Biochemist: How does the starting nanobody sit on its target, an anti-anti-sigma regulatory factor from Acidobacteriota?

Target: MERLPSGGRQEPPGMTEAAVVYAGNYLNRLSGERIERECRLRLEAGCRTLIVNFRDTELVNSIGISILLGIIDIAQQYNASVTFAEVNAQTAALFEMLGLTRYVSLVQGESATNGPRPIWPMDC

Starting nanobody: QVQLVESGGALVQPGGSLRLSCAASGFTVSKHFMRWYRQAPGKEREWVAGMAAIGAFTSYEDSVKGRFTISRDDARNTVYLQMNSLKPEDTAVYYCNVFLSREYWGQGTQVTVSS

Structure prediction before any mutation:
């Protein structure tokens, strides 16, 4: 019963594919369930690099945090990596205090959230 | 084979307590995000409580905070929902949930709170 991912059984040759999912302004039960569902669909379709982007995120509640931890758990089942990107300093400090950085790469935002969404090299 | 089996549902009076159990097989409970949902007659299934593997972080729907406690027993591979100060509005079928390669649900256990 293994599950085999599509495609890349040999070592990746520096691949930069990623699924980018945006957390939205307020990460709570509703928005959390939305991004969790989106992450699940991308993993089921074969993606193994997830980026949850917090550019527009101003607030995160405890249910939202629980769902993020659930996303990490699901990604681990698929041997997928998770990055929390563009996290503001306040939210990053919270995630570090909760120990999430042991399980995900965390990239803090360097500038105000303006302009178009970042373009990732390849979308899963 | 992944399986979730809920038990412990009963008829209780308002103010009473119950403990629900979710016995899991086919995976290790402590390594996954375990959730309880409930569904009252004529309503959509709603999230009640969750426990993440990381740090055993727990969270609750507002209407049950302070009354319900999710916990787990790793040796028995079982998740619990301790329900105190039960109210008639807690009447529902309670379901255990996990997402692995896909989403898995138990068959549910009926809780009825009635005077």
């Amino acid at each position: 019963m293994e599950r085999l991912p599509s495609g890349g059984r040999q070592e990746p040759p520096g691949m930069t594919e990623a699924a980018v999912v945006y957390a939205g302004n307020y990460l709570n039960r509703l928005s959390g369930e939305r991004i969790e569902r989106e992450c699940r669909l991308r993993l089921e379709a074969g993606c193994r690099t997830l980026i949850v982007n917090f550019r527009d995120t101003e607030l995160v509640n405890s249910i939202g945090i629980s769902i993020l931890l659930g996303i990490i758990d699901i990604a681990q089942q698929y041997n997928a990596s998770v990055t929390f990107a563009e996290v503001n300093a306040q939210t990053a400090a919270l995630f570090e205090m909760l120990g999430l950085t042991r399980y995900v790469s965390l990239v803090q935002g360097e500038s105000a959230t303006n302009g178009p969404r970042p373009i990732w090299p390849m979308d899963c | 084979q992944v399986q979730l089996v809920e038990s412990g549902g009963a008829l209780v009076q308002p103010g009473g307590s119950l403990r629900l159990s979710c016995a899991a097989s086919g995976f290790t409970v402590s390594k996954h995000f375990m959730r309880w949902y409930r569904q009252a007659p004529g309503k959509e299934r709603e999230w009640v409580a969750g426990m993440a593997a990381i740090g055993a972080f727990t969270s609750y729907e507002d209407s049950v905070k302070g009354r319900f406690t999710i916990s787990r027993d790793d040796a028995r591979n079982t998740v619990y929902l301790q329900m105190n100060s039960l109210k008639p509005e807690d009447t529902a079928v309670y379901y255990c949930n996990v997402f692995l390669s896909r989403e898995y649900w138990g068959q549910g256990t009926q809780v009825t709170v009635s005077s």

Structural biologist: It lies across a mostly helical surface. The structures here are models, so every effect on binding is a prediction, not a measurement. Numbering runs sequentially along each chain, without an antibody scheme.

In the binder's CDR2, Ala52, Ile54 and Phe57 gather around target Leu69. From CDR1, Phe33 rests on target Ser66 and Gly70, while Phe99 of CDR3 meets target Arg40 and Ile74. Framework Trp47 covers target Arg29 and Ile63. Binder Arg35, Glu61 and Glu103 form salt bridges with target Glu36, Arg29 and Arg40, respectively. This design is our first reference, and each mutant is built on the reference of the moment and compared with it.

Biochemist: What does His32Tyr do in CDR1?

Structural biologist: It is predicted to be harmful. The histidine lies against target Gln77 and hydrogen-bonds to it. With the larger tyrosine, the nanobody cannot be placed reliably, so there are no new contacts to explain the loss.

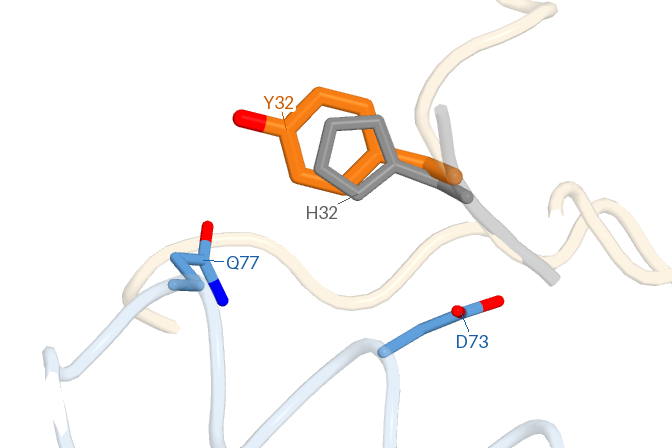
His32Tyr near target Asp73 and Gln77, with the old side chain gray, the new one orange and target residues blue. In every panel, a dashed line is a polar contact in that particular model; the text counts only contacts that most of the models share.

Biochemist: And Ala52Met, in CDR2?

Structural biologist: Predicted binding is reduced. Alanine's methyl group sits directly against target Leu69. Methionine may be too long for that space, although the mutant has no dependable pose to confirm it.

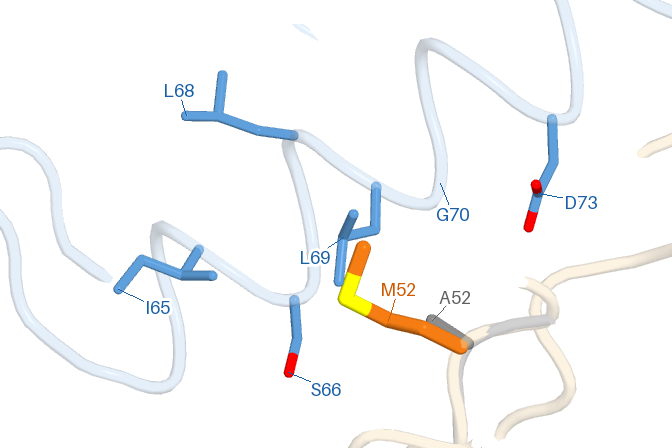
Ala52Met overlaid on the reference pose, near target Ser66, Leu69 and Gly70.

Biochemist: What about Glu103Trp in CDR3?

Structural biologist: It ranks higher and becomes the reference. Glutamate's salt bridge to target Arg40 gives way to a tryptophan lying against both Glu36 and Arg40, and its broad ring may make up for the lost charge pair. Elsewhere, binder His32 switches its hydrogen bond from target Gln77 to Asp73, Phe99 reaches target Tyr78, and Ser101 gains a backbone hydrogen bond to target Gln77.

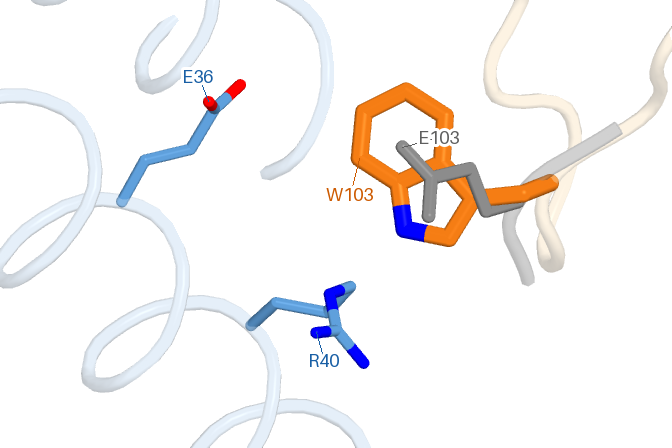
Glu103Trp beside target Glu36 and Arg40.

Biochemist: How does His32Ser/Phe57Ser/Leu100Tyr fare, with a mutation in each CDR?

Structural biologist: It is predicted to be very damaging, and no trustworthy pose emerges. In the reference, His32 contacts target Asp73 and Gln77, Phe57 covers target Ile65, Ser66 and Leu69, and binder Leu100 only grazes target Gln77. Trading two rings for serines probably removes useful packing, but no single mutation can be blamed.

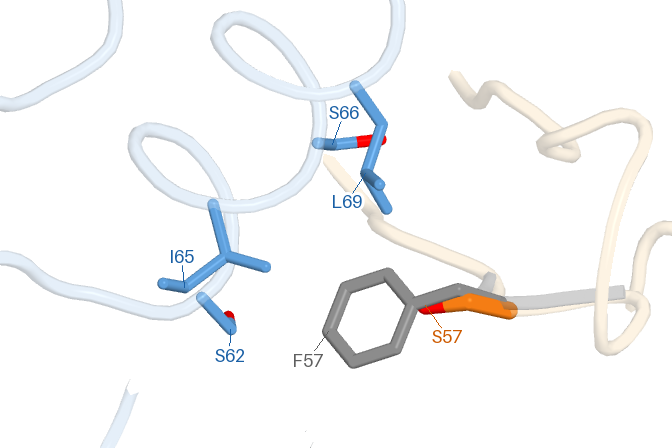
Phe57Ser overlaid on the reference pose, with target Ser62, Ile65, Ser66 and Leu69.

Biochemist: What happens with Phe33Tyr in CDR1?

Structural biologist: It is expected to reduce affinity sharply. Phenylalanine lies on target Ser66 and Gly70, where the lack of a glycine side chain lets a ring come close to the helix. An added hydroxyl may be hard to accommodate in this version of the loop, though the mutant's placement is too uncertain to tell.

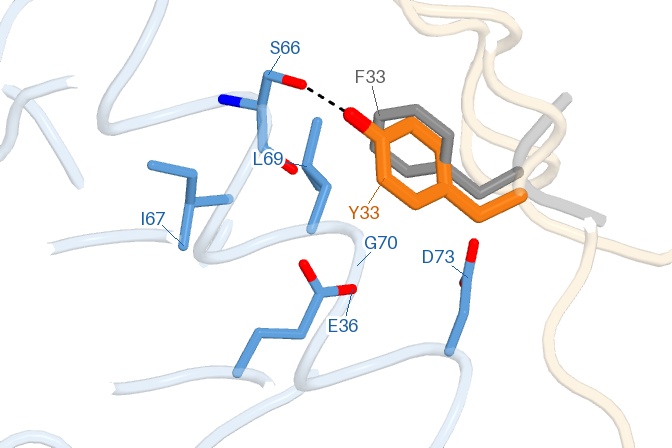
Phe33Tyr near target Ser66, Ile67, Gly70 and Asp73.

Biochemist: And the combination Phe33Tyr/Trp103Asp?

Structural biologist: That ranks far lower. It alters the ring facing target Ser66 and Gly70 and removes the tryptophan from target Glu36 and Arg40, leaving no reliable pose. Phe33Tyr alone could account for the drop, so this says little about the aspartate.

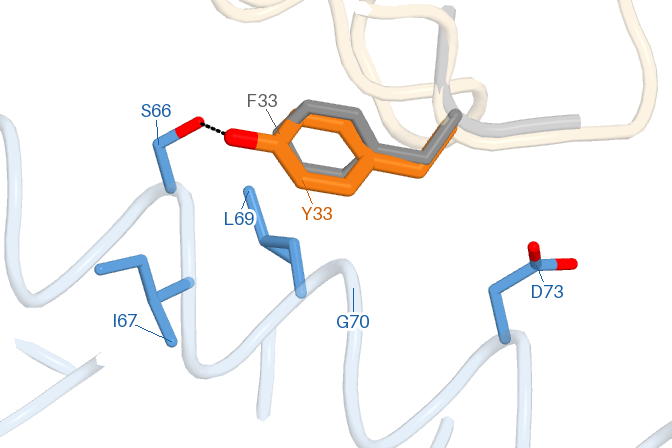
Phe33Tyr in the double mutant, near target Ser66, Leu69 and Gly70.

Biochemist: What comes of Phe57Tyr/Ser59Asp in CDR2?

Structural biologist: Predicted binding is greatly reduced. Phe57 normally covers target Ile65, Ser66 and Leu69, and Ser59 hydrogen-bonds to that same serine. The mutant's contacts are unresolved. Burying a charge at binder position 59 could be costly, but the two mutations are not separated here.

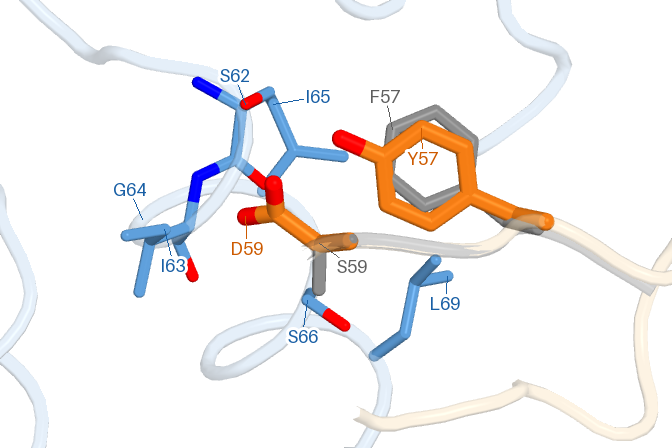
Phe57Tyr/Ser59Asp overlaid on the reference pose, near target Ser62, Ile63, Ile65 and Ser66.

Biochemist: What about Leu100Thr in the binder's CDR3?

Structural biologist: It ranks lower. Leucine only brushes target Gln77, and threonine just skims target Arg40, so the local contacts explain little. The pose shifts, however: binder His32 loses target Asp73 and Gln77, and Ile54 comes off target Leu69. Those indirect losses may be the cost.

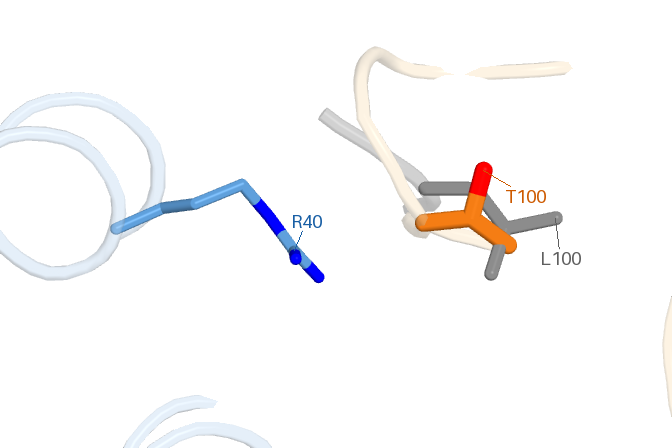
Leu100Thr near target Arg40, with the old binder overlaid on the new pose.

Biochemist: How does Gly55Leu/Phe57Tyr/Leu100Thr compare?

Structural biologist: Predicted binding is greatly improved, and all three mutations enter the reference. Where glycine has no steady contact, Leu55 in CDR2 reaches target Tyr103. Tyr57 keeps the phenylalanine's contacts and adds target Ser62, while Thr100 merely grazes target Gln77. Binder Phe33 gains target Ile67, although His32 loosens from target Asp73 and Gln77 and Phe99 leaves target Tyr78. Broader CDR2 packing is a plausible reason, but the gain belongs to the set.

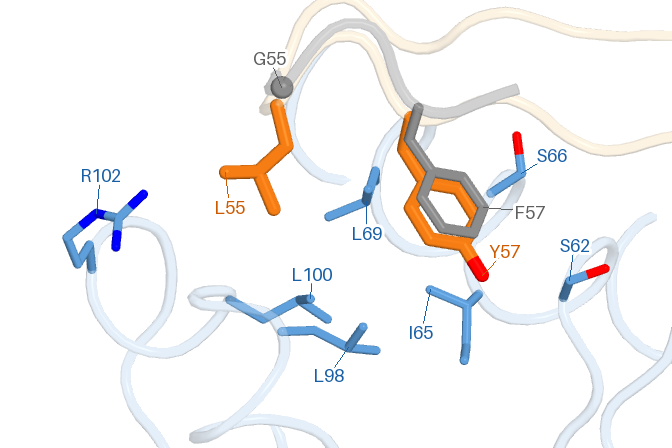
Gly55Leu/Phe57Tyr with target Ser62, Ile65, Leu69, Leu98 and Leu100.

Biochemist: What does Phe33Tyr do on this reference?

Structural biologist: It is predicted to be very harmful. The tyrosine hydrogen-bonds to both the side chain and backbone of target Ser66, and its ring gains target Leu69 and Asp73 while leaving Ile67. Meanwhile, binder Arg35 loses its salt bridge to target Glu36, and Trp47 and Ser59 lose target Ile67 and Ile63, respectively. The new hydrogen bonds apparently do not repay that disruption.

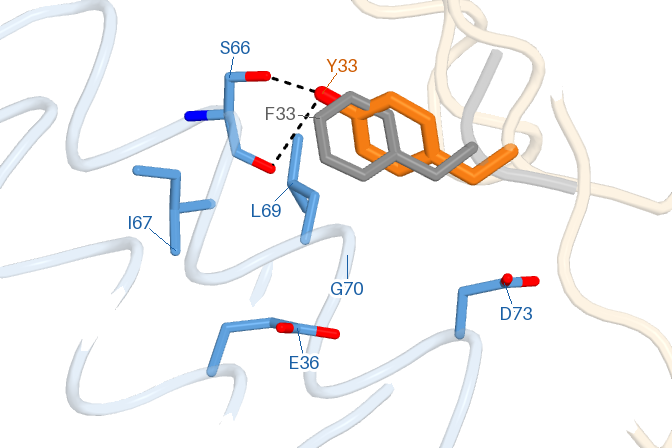
Phe33Tyr among target Glu36, Ser66, Ile67, Leu69, Gly70 and Asp73.

Biochemist: And Leu55Gln?

Structural biologist: That mutant ranks far lower. Glutamine makes a hydrogen bond to the backbone of target Leu98 but gives up leucine's contact with target Tyr103. This patch seems to reward nonpolar coverage, perhaps because an amide must shed its water to bind there.

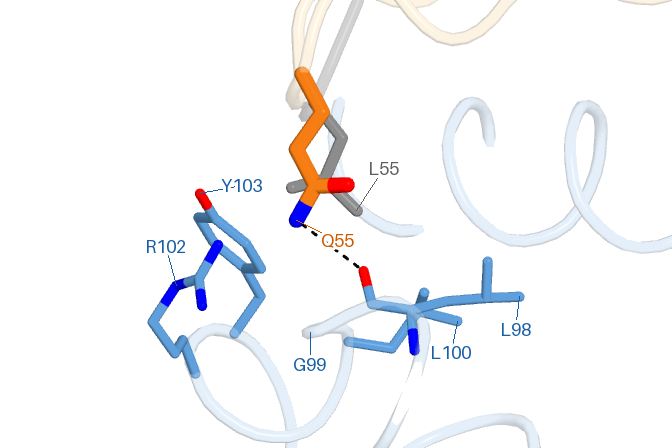
Leu55Gln near target Leu98, Leu100 and Tyr103.

Biochemist: What does Trp103Asp do by itself?

Structural biologist: It is predicted to be helpful and is carried forward. In the current reference the tryptophan rests on target Glu36, whereas aspartate forms a salt bridge with target Arg40. Binder Arg35 also comes close to that arginine, and the acid may ease their repulsion. The salt bridge cannot be the whole explanation, since glutamate makes one too and ranks below tryptophan in the starting design. Side-chain length or the intervening mutations may matter.

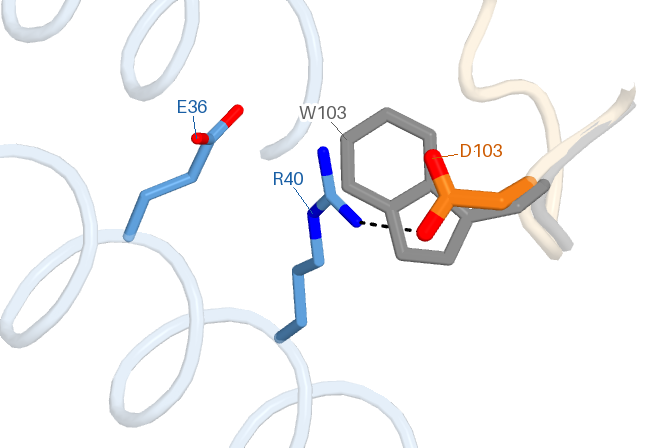
Trp103Asp beside target Glu36 and Arg40.

Biochemist: What about Ile54Tyr in CDR2?

Structural biologist: Predicted binding is sharply reduced. Isoleucine fits against target Leu69, Ile72 and Tyr103. Tyrosine instead lies on target Asp73 and Gln77, with a backbone hydrogen bond to Asp73, and the nanobody shifts. Binder Phe33 leaves target Ser66 and Ile67, Ala52 leaves target Leu69, and both move onto Asp73. The ring probably does not fit the hydrophobic site.

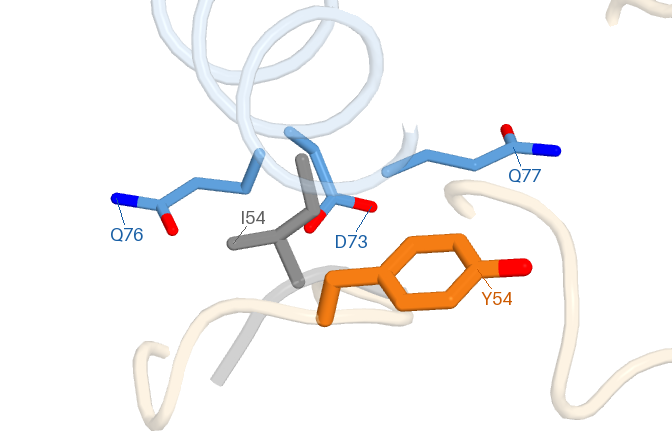
Ile54Tyr near target Asp73, Gln76 and Gln77, with the old binder overlaid on the new pose.

Biochemist: How does His32Tyr/Phe33Tyr fare?

Structural biologist: The pair is expected to enhance affinity and joins the reference. By this stage histidine hardly reaches target Asp73 and Gln77, whereas Tyr32 settles against Ile74 and Gln77. Tyr33 keeps the packing on target Ser66, Ile67 and Gly70 and adds a hydrogen bond to Ser66. Binder Ala53 and Ile54 gain backbone hydrogen bonds to target Asp73, though Phe99 loses its own to target Gln77 and Tyr57 leaves target Ser62. Each tyrosine alone ranks lower in earlier backgrounds, which suggests that they depend on each other or on the surrounding mutations.

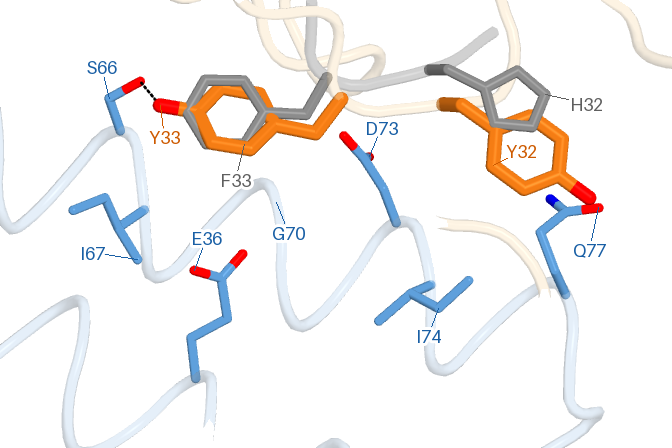
His32Tyr/Phe33Tyr with target Ser66, Ile67, Gly70, Ile74 and Gln77.

Biochemist: And Ser59His in CDR2?

Structural biologist: It is predicted to be severely damaging. Serine tucks against target Ile63 and hydrogen-bonds to Ser66, while the histidine mutant has no credible placement. Together with the earlier mutant carrying aspartate here, this suggests a site suited to a small, neutral residue.

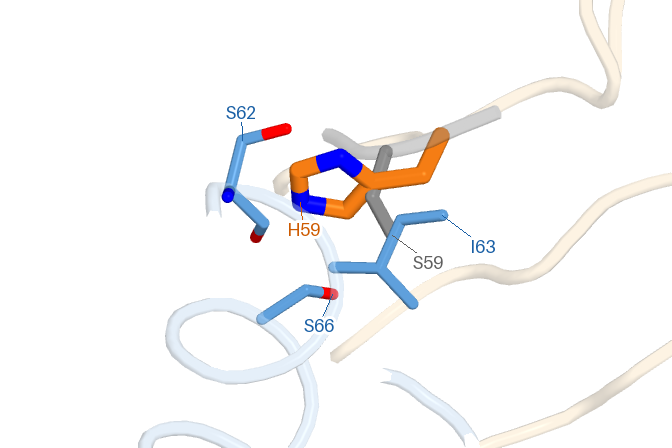
Ser59His near target Ser62, Ile63 and Ser66.

Biochemist: What happens with Lys31Tyr/Tyr32Phe/Ala52Phe?

Structural biologist: It ranks much lower, and its pose is unresolved. In the reference, Lys31 is peripheral, Tyr32 meets target Ile74 and Gln77, and Ala52 sits on target Leu69. Crowding at binder position 52 would agree with the methionine result, but either CDR1 mutation could contribute.

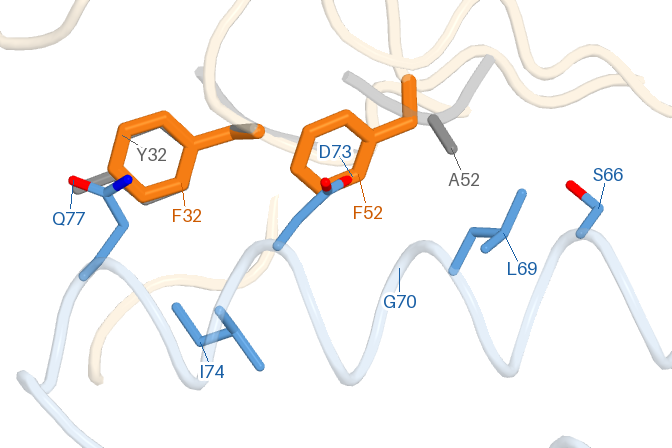
Tyr32Phe/Ala52Phe overlaid on the reference pose, near target Leu69, Asp73, Ile74 and Gln77.

Biochemist: What does the reversion Tyr32His do?

Structural biologist: It is expected to reduce affinity greatly. Histidine still touches target Gln77 but no longer reaches Ile74. Binder Ile54 gains packing on target Asp73 as Ala53 loses it, Leu55 leaves target Leu100, and Thr100 loses a backbone hydrogen bond to target Tyr78. This supports the idea that Tyr33 needs Tyr32 beside it.

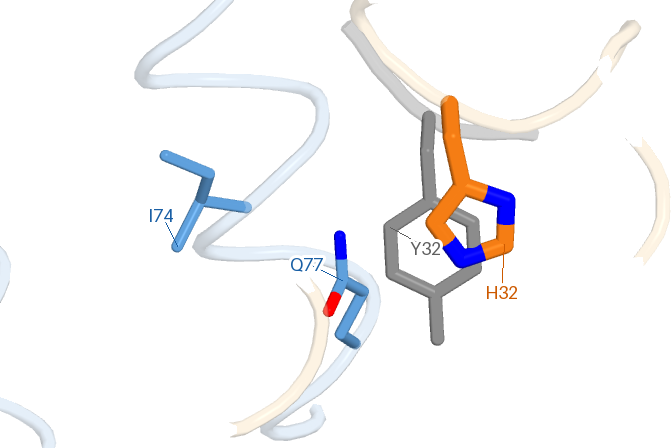
Tyr32His beside target Ile74 and Gln77.

Biochemist: Which design is best overall?

Structural biologist: The one carrying His32Tyr/Phe33Tyr/Gly55Leu/Phe57Tyr/Leu100Thr/Glu103Asp. It ranks far higher than the start, and its interface is predicted with confidence.

Final nanobody: QVQLVESGGALVQPGGSLRLSCAASGFTVSKYYMRWYRQAPGKEREWVAGMAAILAYTSYEDSVKGRFTISRDDARNTVYLQMNSLKPEDTAVYYCNVFTSRDYWGQGTQVTVSS

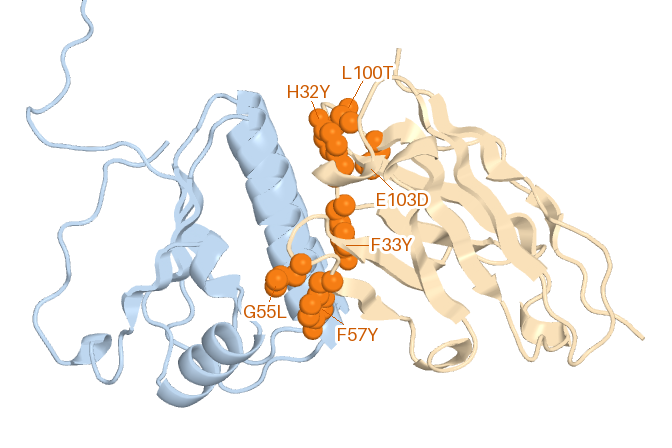
The final complex, with the target pale blue, the binder pale orange and side chains that differ from the start as orange spheres.

Biochemist: So what does this target want from a binder?

Structural biologist: The predictions favor a CDR2 that closely covers the target's hydrophobic patch: small Ala52 on Leu69, branched Ile54 on Leu69, Ile72 and Tyr103, nonpolar Leu55 on Leu100 and Tyr103, and aromatic Tyr57 over Ile65, Ser66 and Leu69. Small, neutral Ser59 supplies a hydrogen bond to target Ser66.

In CDR1 they favor tyrosines at 32 and 33 together, the first reaching target Ile74 and Gln77 and the second lying over target Ser66, Ile67 and Gly70. At the charged edge, they favor binder Arg35 paired with target Glu36 and binder Asp103 with target Arg40. Binder Trp47 and Phe99 add packing, although they, like Arg35, are untested by mutation.

The predictions argue against bulk at binder positions 52 and 59, tyrosine at 54, glutamine at 55, and a tyrosine at just one of 32 and 33. A new hydrogen bond appears to be a poor trade here when it displaces existing hydrophobic packing.